# Side chain choices in a nanobody against HigB

The surface this nanobody covers on its target, a HigB family toxin from Pseudomonadota, combines several strands with a helix near each end of the chain. In the starting model, CDR2, CDR3 and a few framework residues share the contact. All structures and binding effects here are computed estimates, untested by experiment.

Target sequence: MRIISKTALVQFWTAHPQAESRLQAWYAALSKCQASDFNELKQTFSTADYVPKKYTVFDVGGNAYRVIAVIHYNTQMAYIRAVLTHAEYDKWTKDNRGK

Starting nanobody: EVQLVESGGGLVQPGGSLTLSCAASGFSVRDASSAWYRQAPGKKRELVAGIWPFGFFLYMDSVKGRFTISRDNAKNSVYLQMNSLRAEDTAVYYCATDYVYTAGGRGEGELLWGQGTLVTVSS

Structure prediction before any mutation:
């Protein structure tokens, strides 16, 4: 898939240097991924979570990081909406998923 | 015509406060990733703070607890509240946004930059 954009990852790992290699590996894996739907996506990203009509959440570096993206399977585009630590993601889910 | 215009820089004493503004035109900041960068004389431009579309924040350790980034979608603007300013915060501050989010899927993930606003912290 085409990923929009790598800049969001670079900004995050500038603040969290330990995340760089894991996020680069995730970027490479999603770039090569040609899944036509979420079920096919899970063959490559087995821990990914789909929030219907909203976004897809990827686990990166085990439980260390989360990437929130909107995926358009028909155009093979992935739009990064946030890159978070697990603590930041937990706070974000309390503030946003119930809304 | 797509641009970012920073304002609010100036001379301030150590321990003082400033609010920087970044007005966007030609696109919406609503669903964009936005950030503030700074460049001190003779130094590389460095990330200071960021805000993502879902309202999540990123701060470098050097400014955490002192600086606050925010976004006002109605004014199509991004702000940096700077408190407890120090001499080492002296720099030109640049607003940046992920152009591809705001351009409806155009281009690569390049940042759109403003012209910068000078902040001088001096006793």
């Amino acid at each position: 898939m085409r990923i929009i954009s790598k800049t969001a990852l670079v900004q995050f790992w500038t603040a969290h240097p330990q995340a760089e290699s894991r996020l680069q590996a995730w970027y490479a894996a999603l770039s090569k991924c040609q899944a036509s739907d979420f079920n096919e996506l899970k063959q490559t990203f087995s821990t990914a979570d789909y929030v219907p009509k909203k976004y897809t959440v990827f686990d990166v570096g085990g439980n260390a990081y989360r990437v929130i993206a909107v995926i358009h399977y028909n155009t093979q585009m992935a739009y990064i909406r946030a890159v978070l630590t697990h603590a930041e993601y937990d706070k974000w889910t309390k503030d946003n998923r119930g809304k | 015509e797509v641009q970012l215009v920073e304002s609010g820089g100036g001379l301030v004493q150590p321990g003082g406060s400033l609010t920087l503004s970044c007005a966007a035109s030609g696109f919406s900041v609503r669903d964009a990733s936005s950030a503030w960068y700074r460049q001190a004389p003779g130094k590389k431009r460095e990330l200071v703070a960021g805000i993502w579309p879902f309202g999540f924040f990123l701060y470098m350790d050097s400014v955490k607890g002192r600086f606050t980034i925010s976004r006002d979608n109605a004014k199509n603007s991004v702000y940096l509240q700077m408190n407890s300013l120090r001499a080492e915060d002296t720099a030109v501050y640049y607003c940046a946004t992920d152009y591809v989010y705001t351009a409806g899927g155009r281009g690569e993930g390049e940042l759109l930059w403003g012209q910068g606003t000078l902040v001088t912290v001096s006793s």

Residues are numbered sequentially along each chain, not by an antibody scheme. Every substitution is in the nanobody, and each variant is compared with the baseline, the best design so far.

1. What does Phe56His do in CDR2? It makes little predicted difference, and the baseline stays. Phe56 rests against the target's Leu84, Glu88 and Trp92. The histidine cannot be placed reliably, so whether its more polar ring does the same job is unclear.

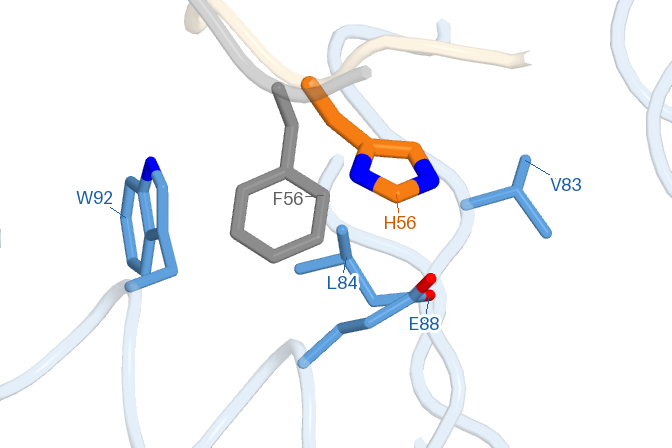
Phe56His beside target Leu84, Glu88 and Trp92, with the old side chain gray, the new one orange and target residues blue. Throughout, dashed lines are the polar contacts of just the one model drawn; some don't hold up in repeat predictions, and the text doesn't count them.

2. How does Leu58Thr fare? It underperforms in silico. Leu58, in CDR2, lies against Gln11, Phe12 and Ala15 on a target helix. The variant's pose is uncertain, but a shorter, more polar side chain may cover this patch less well.

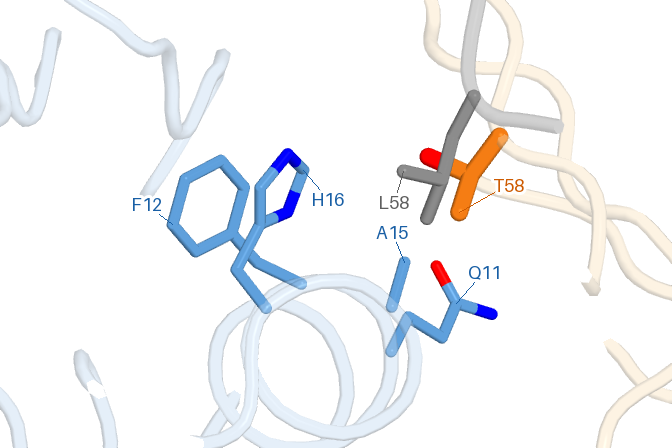
Leu58Thr with target Gln11, Phe12, Ala15 and His16.

3. What about Phe54Gly with Tyr101Ser? The pair is expected to hurt. Phe54 in CDR2 contacts the target's Tyr55, Ile68, Arg81 and Trp92, while Tyr101 in CDR3 has no consistent partner. Glycine would plausibly leave a gap, but no dependable pose emerges and either substitution could be responsible.

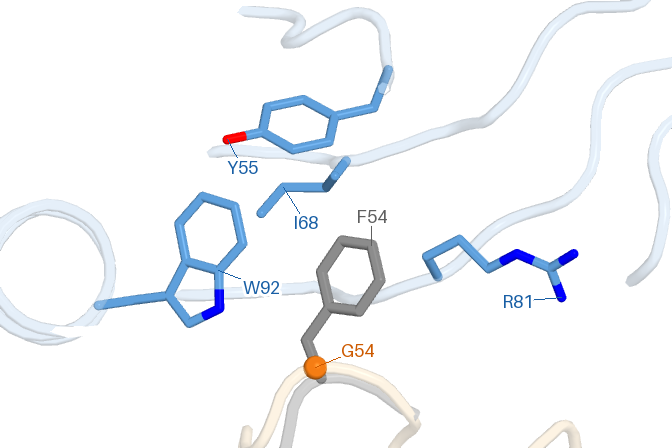
Phe54Gly, overlaid on the earlier pose, with target Tyr55, Ile68, Arg81 and Trp92.

4. Does Tyr101Lys matter on its own? Yes, it underperforms in silico. The contacts do not explain why, since the tyrosine makes no lasting contact with the target and the lysine variant cannot be positioned with confidence.

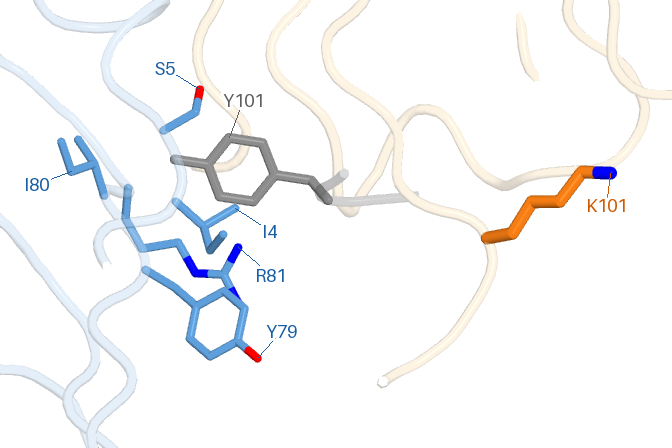
Tyr101Lys, overlaid on the earlier pose, with target Ile4, Ser5, Tyr79 and Arg81.

5. What happens when Pro53Tyr joins Asp98Leu? Together they are expected to hurt. Pro53 sits against the target's Arg81, and Asp98 in CDR3 hydrogen bonds to its Ser5. The new arrangement is unresolved. A leucine side chain cannot make that bond, and losing proline may loosen CDR2, so both are suspects.

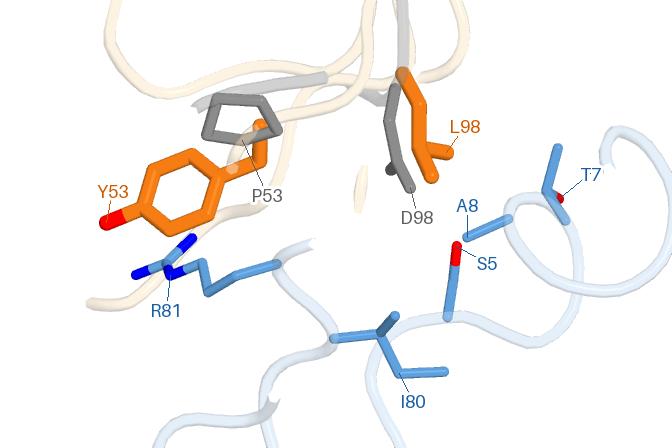
Pro53Tyr and Asp98Leu, overlaid on the earlier pose, with target Ser5, Thr7 and Arg81.

6. How does Trp52Leu compare? It underperforms in silico, leaving the starting design as the baseline. Trp52 in CDR2 spans the target's Phe12, Ala82 and Val83. Leucine may give up some of that packing while offering nothing in return, though its placement is too uncertain to tell.

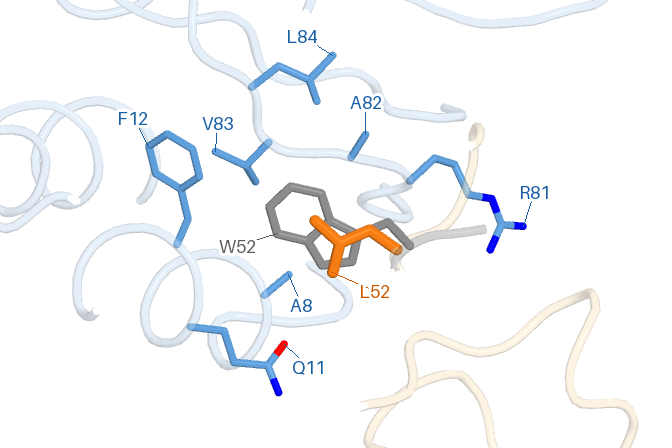
Trp52Leu, overlaid on the earlier pose, with target Phe12, Ala82 and Val83.

7. And Phe54Leu? It outperforms the baseline in silico by a wide margin and is carried forward. Leucine keeps the ring's contacts with the target's Tyr55, Ile68, Arg81 and Trp92, adds Ala82, and forms a backbone-to-backbone hydrogen bond with Arg81. A smaller side chain that is still hydrophobic probably lets the loop settle against the target strand.

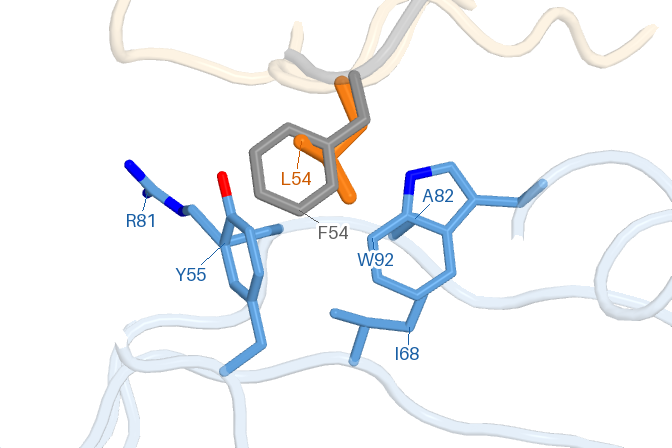
Phe54Leu among target Tyr55, Ile68, Arg81, Ala82 and Trp92.

8. What comes of Asp31Thr with Tyr59Phe? The variant ties in silico and is not kept. Asp31 in CDR1 has a backbone hydrogen bond to the target's Arg81, which threonine only grazes. Either ring at position 59 just brushes the target's Ala15. The lost bond seems dispensable.

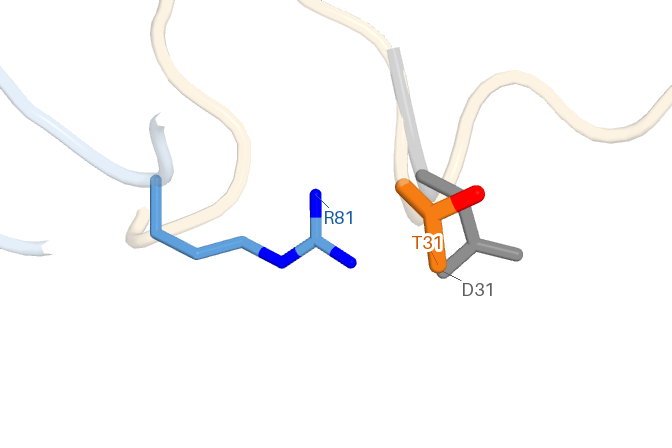
Asp31Thr next to target Arg81.

9. Do Gly104Ala and Gly105Met change anything? They are expected to be neutral, so both glycines stay. Gly105 only skims the target's Arg2, and neither Gly104 nor the replacements engage the target consistently. This stretch of CDR3 appears to contribute little directly.

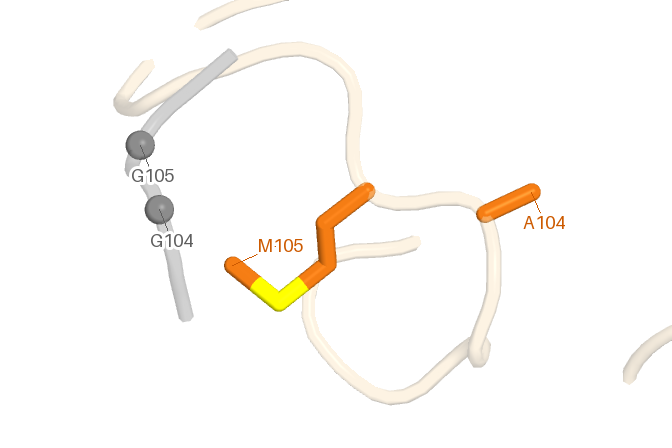
Gly104Ala and Gly105Met, with the old binder overlaid on the new pose and no target residue close enough to draw.

10. What is the effect of Val29Ile in CDR1? The prediction hardly moves, and valine remains. Neither residue holds a contact with the target, so the extra carbon presumably has nothing to add to the interface.

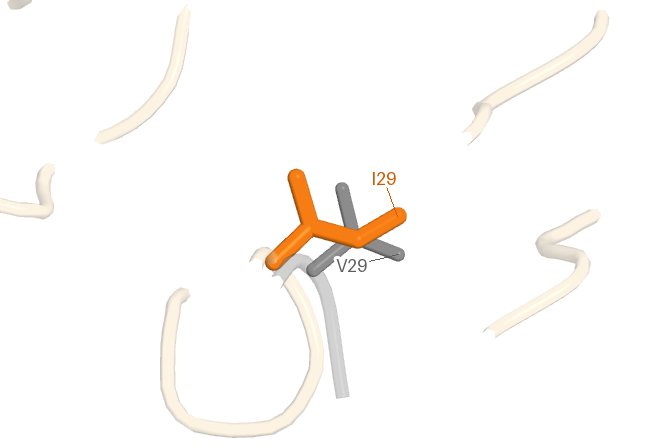
Val29Ile, with no target residue close enough to draw.

11. Where does Phe57Leu with Leu58Asp land? It underperforms badly in silico. Phe57 has only a glancing contact with the target's Glu88, whereas Leu58 covers Gln11, Phe12 and Ala15. Putting a charge on that largely nonpolar patch is a likely cost, but the variant has no trustworthy pose and the two effects cannot be separated.

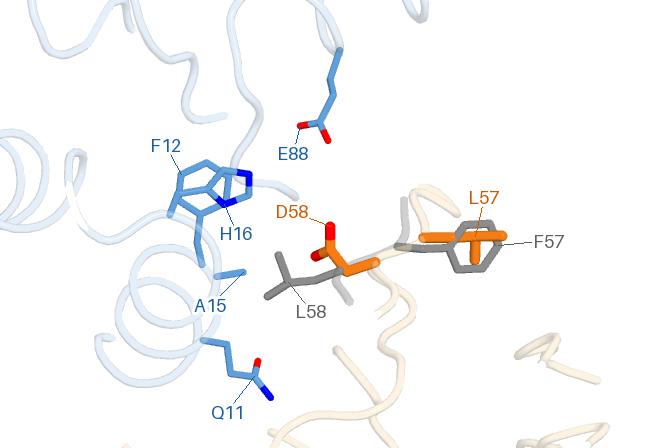
Phe57Leu and Leu58Asp with target Gln11, Phe12, Ala15 and Glu88.

12. How about Trp52Gln with Gly109Glu? This pair is expected to help, and both enter the baseline. Gln52 gives up tryptophan's contacts with the target's Ala8, Phe12 and Arg81, keeps Ala82 and Val83, and hydrogen bonds to the Val83 backbone. Position 109 trades a backbone hydrogen bond to the target's Thr7 for faint contacts with Arg2, Ile4, Thr7 and Tyr27. Elsewhere in the nanobody, Asp31 gains a salt bridge to Arg81, Phe56 reaches Ala82, and Leu54 leaves Tyr55. An amide may suit the exposed strand backbone, though neither substitution can take the credit alone.

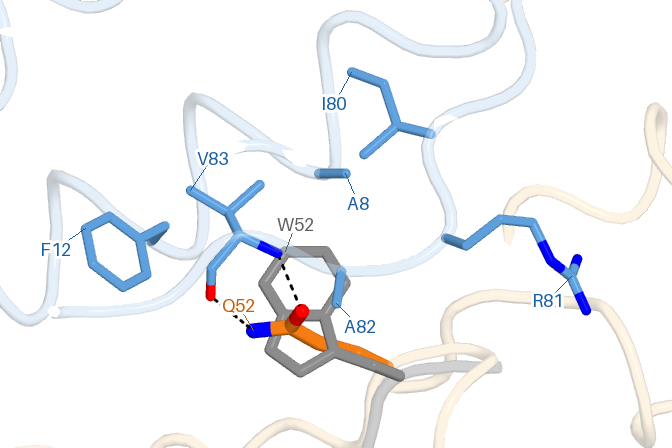
Trp52Gln with target Ala8, Phe12, Arg81, Ala82 and Val83.

13. What do Leu58Tyr and Gly107Leu do together? They underperform in silico. Tyr58 hydrogen bonds to the target's Gln11 and touches Ala15, but loses leucine's contact with Phe12. Leu107 lacks glycine's backbone hydrogen bond to the target's Arg2 and merely brushes Arg2 and Met77. Either loss could outweigh the new bond.

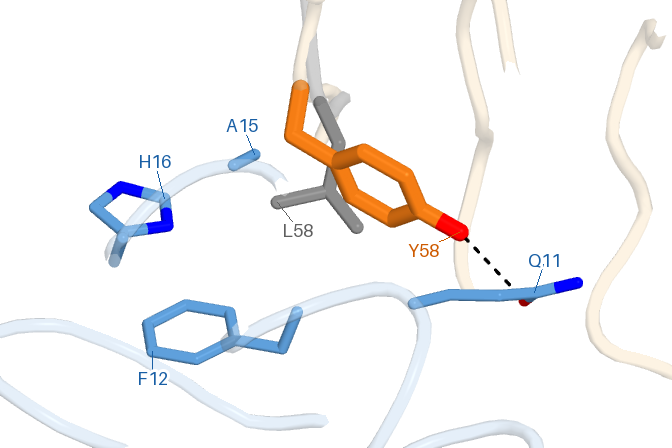
Leu58Tyr beside target Gln11, Phe12 and Ala15.

14. How does Asp31Pro with Gly107Val perform? It outperforms the baseline in silico and replaces it. Pro31 surrenders the salt bridge, backbone hydrogen bond and close packing with the target's Arg81. Val107 keeps the backbone bond to the target's Arg2 and adds packing against Met77, a combination leucine did not achieve. That may be the gain, although proline could also help by stiffening CDR1.

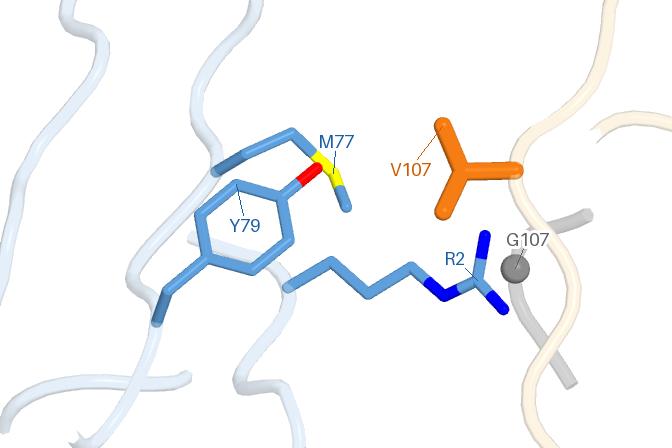
Gly107Val with target Arg2, Met77 and Tyr79.

15. What follows from Gln52Asn and Asp98Asn? They are expected to hurt. Asn52, one carbon shorter, still meets the target's Ala82 but loses both packing and hydrogen bonding with Val83. Asn98 loses the bond to the target's Ser5. Leu58 picks up Ala15 on the helix, but Leu54 drops its backbone bond with Arg81. The missing hydrogen bonds probably account for the decline.

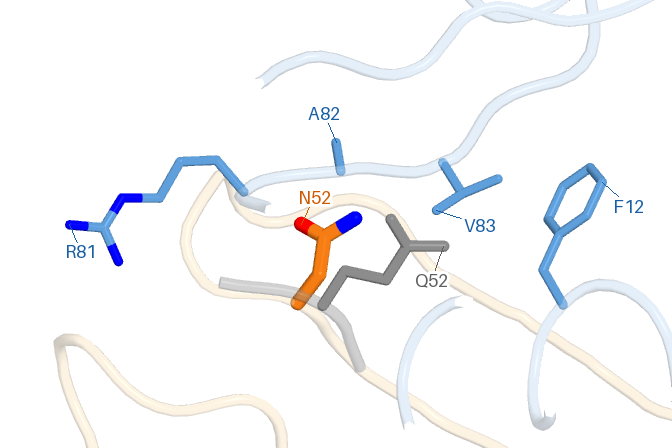
Gln52Asn near target Phe12, Arg81, Ala82 and Val83.

16. What about Ser33Tyr with Leu58Asn? The variant underperforms in silico. Ser33 scarcely reaches the target's Gln11, while tyrosine contacts Ala8, Ile80 and Arg81 and hydrogen bonds to the backbone of Arg81 and Ala82. However, Asn58 holds only Phe12, the nanobody's Tyr37 loses its hydrogen bond to Gln11, and Phe56 exchanges Ala82 for Glu88. New contacts on the strand apparently fail to offset those lost on the helix.

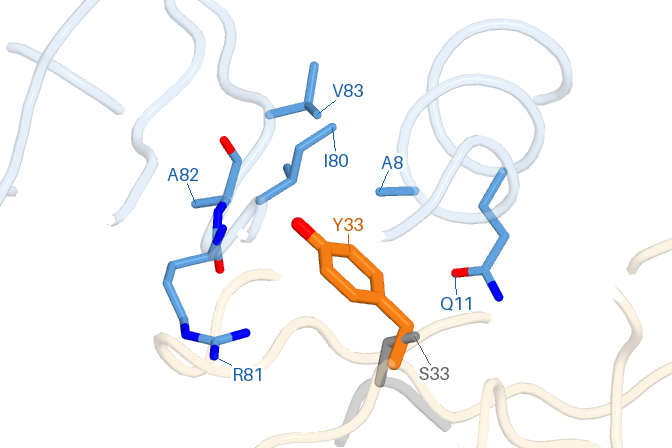
Ser33Tyr with target Ala8, Gln11, Ile80, Arg81 and Ala82.

17. How does Ala32Leu fare alongside Gln52Asn? The combination is expected to hurt. Position 32 has no stable target contact either way. Asn52 again loses the target's Val83, and Leu54 again loses its backbone bond with Arg81. Leu54 gains Trp92, Glu109 bonds to Ser5, and Phe56 swaps Ala82 for Glu88, evidently without making up the difference. The repeated pattern suggests that asparagine is too short, though it is never tested alone.

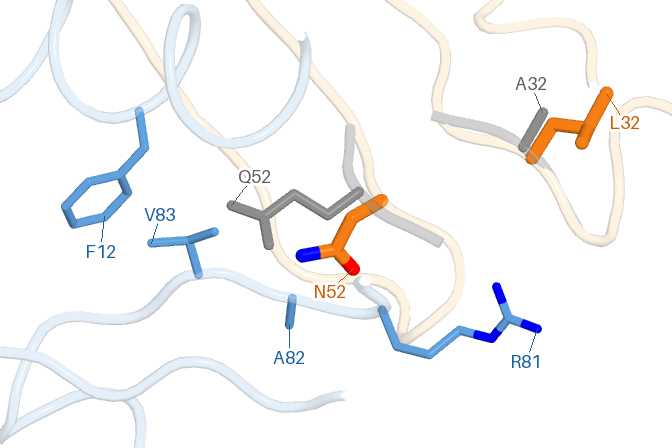
Ala32Leu and Gln52Asn with target Phe12, Arg81, Ala82 and Val83.

The best design overall is variant 14, which carries Asp31Pro, Trp52Gln, Phe54Leu, Gly107Val and Gly109Glu. It far outperforms the start in silico, and its interface is modeled with confidence.

Final nanobody: EVQLVESGGGLVQPGGSLTLSCAASGFSVRPASSAWYRQAPGKKRELVAGIQPLGFFLYMDSVKGRFTISRDNAKNSVYLQMNSLRAEDTAVYYCATDYVYTAGGRVEEELLWGQGTLVTVSS

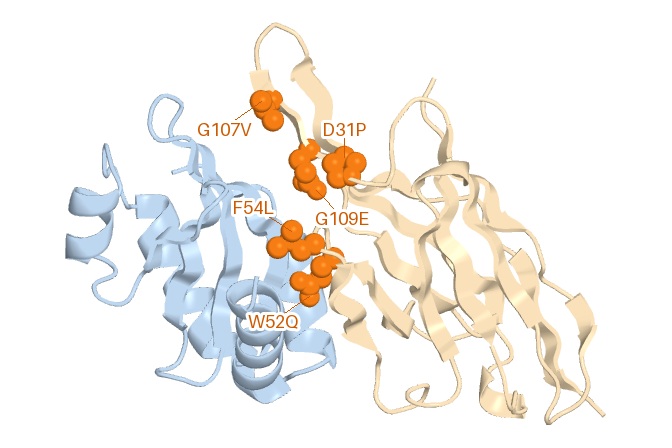
The final complex, with the target pale blue, the nanobody pale orange and side chains that differ from the start as orange spheres.

Against this target, the predictions favor a CDR2 that combines hydrophobic packing with hydrogen bonds to the strand running from Arg81 to Val83. Leucine at nanobody position 54 has the clearest support, fitting against Ile68, Arg81 and Ala82 while its backbone pairs with the strand. Glutamine at 52 has the reach to bond to Val83. Pro53 rests on Arg81, and the ring of Phe56 covers Ala82, Leu84 and Trp92.

On the target's N-terminal helix, the models prefer leucine at position 58 against Gln11 and Phe12, supported by a hydrogen bond from framework Tyr37 and nonpolar contacts from Leu47 and Met60. In CDR3, the favored design has Asp98 bonding to the target's Ser5, Val100 and Glu109 against Ile4, and a compact Val107 that reaches Met77 while keeping its backbone bond to Arg2.

The predictions argue against short polar or charged residues at 58, leucine or asparagine at 52, and lysine at 101. Glycine at 54, tyrosine at 58 and replacements for Asp98 also look unfavorable, though only in paired changes. Extra contacts seem to be a poor trade when they cost the existing hold on the strand or the helix.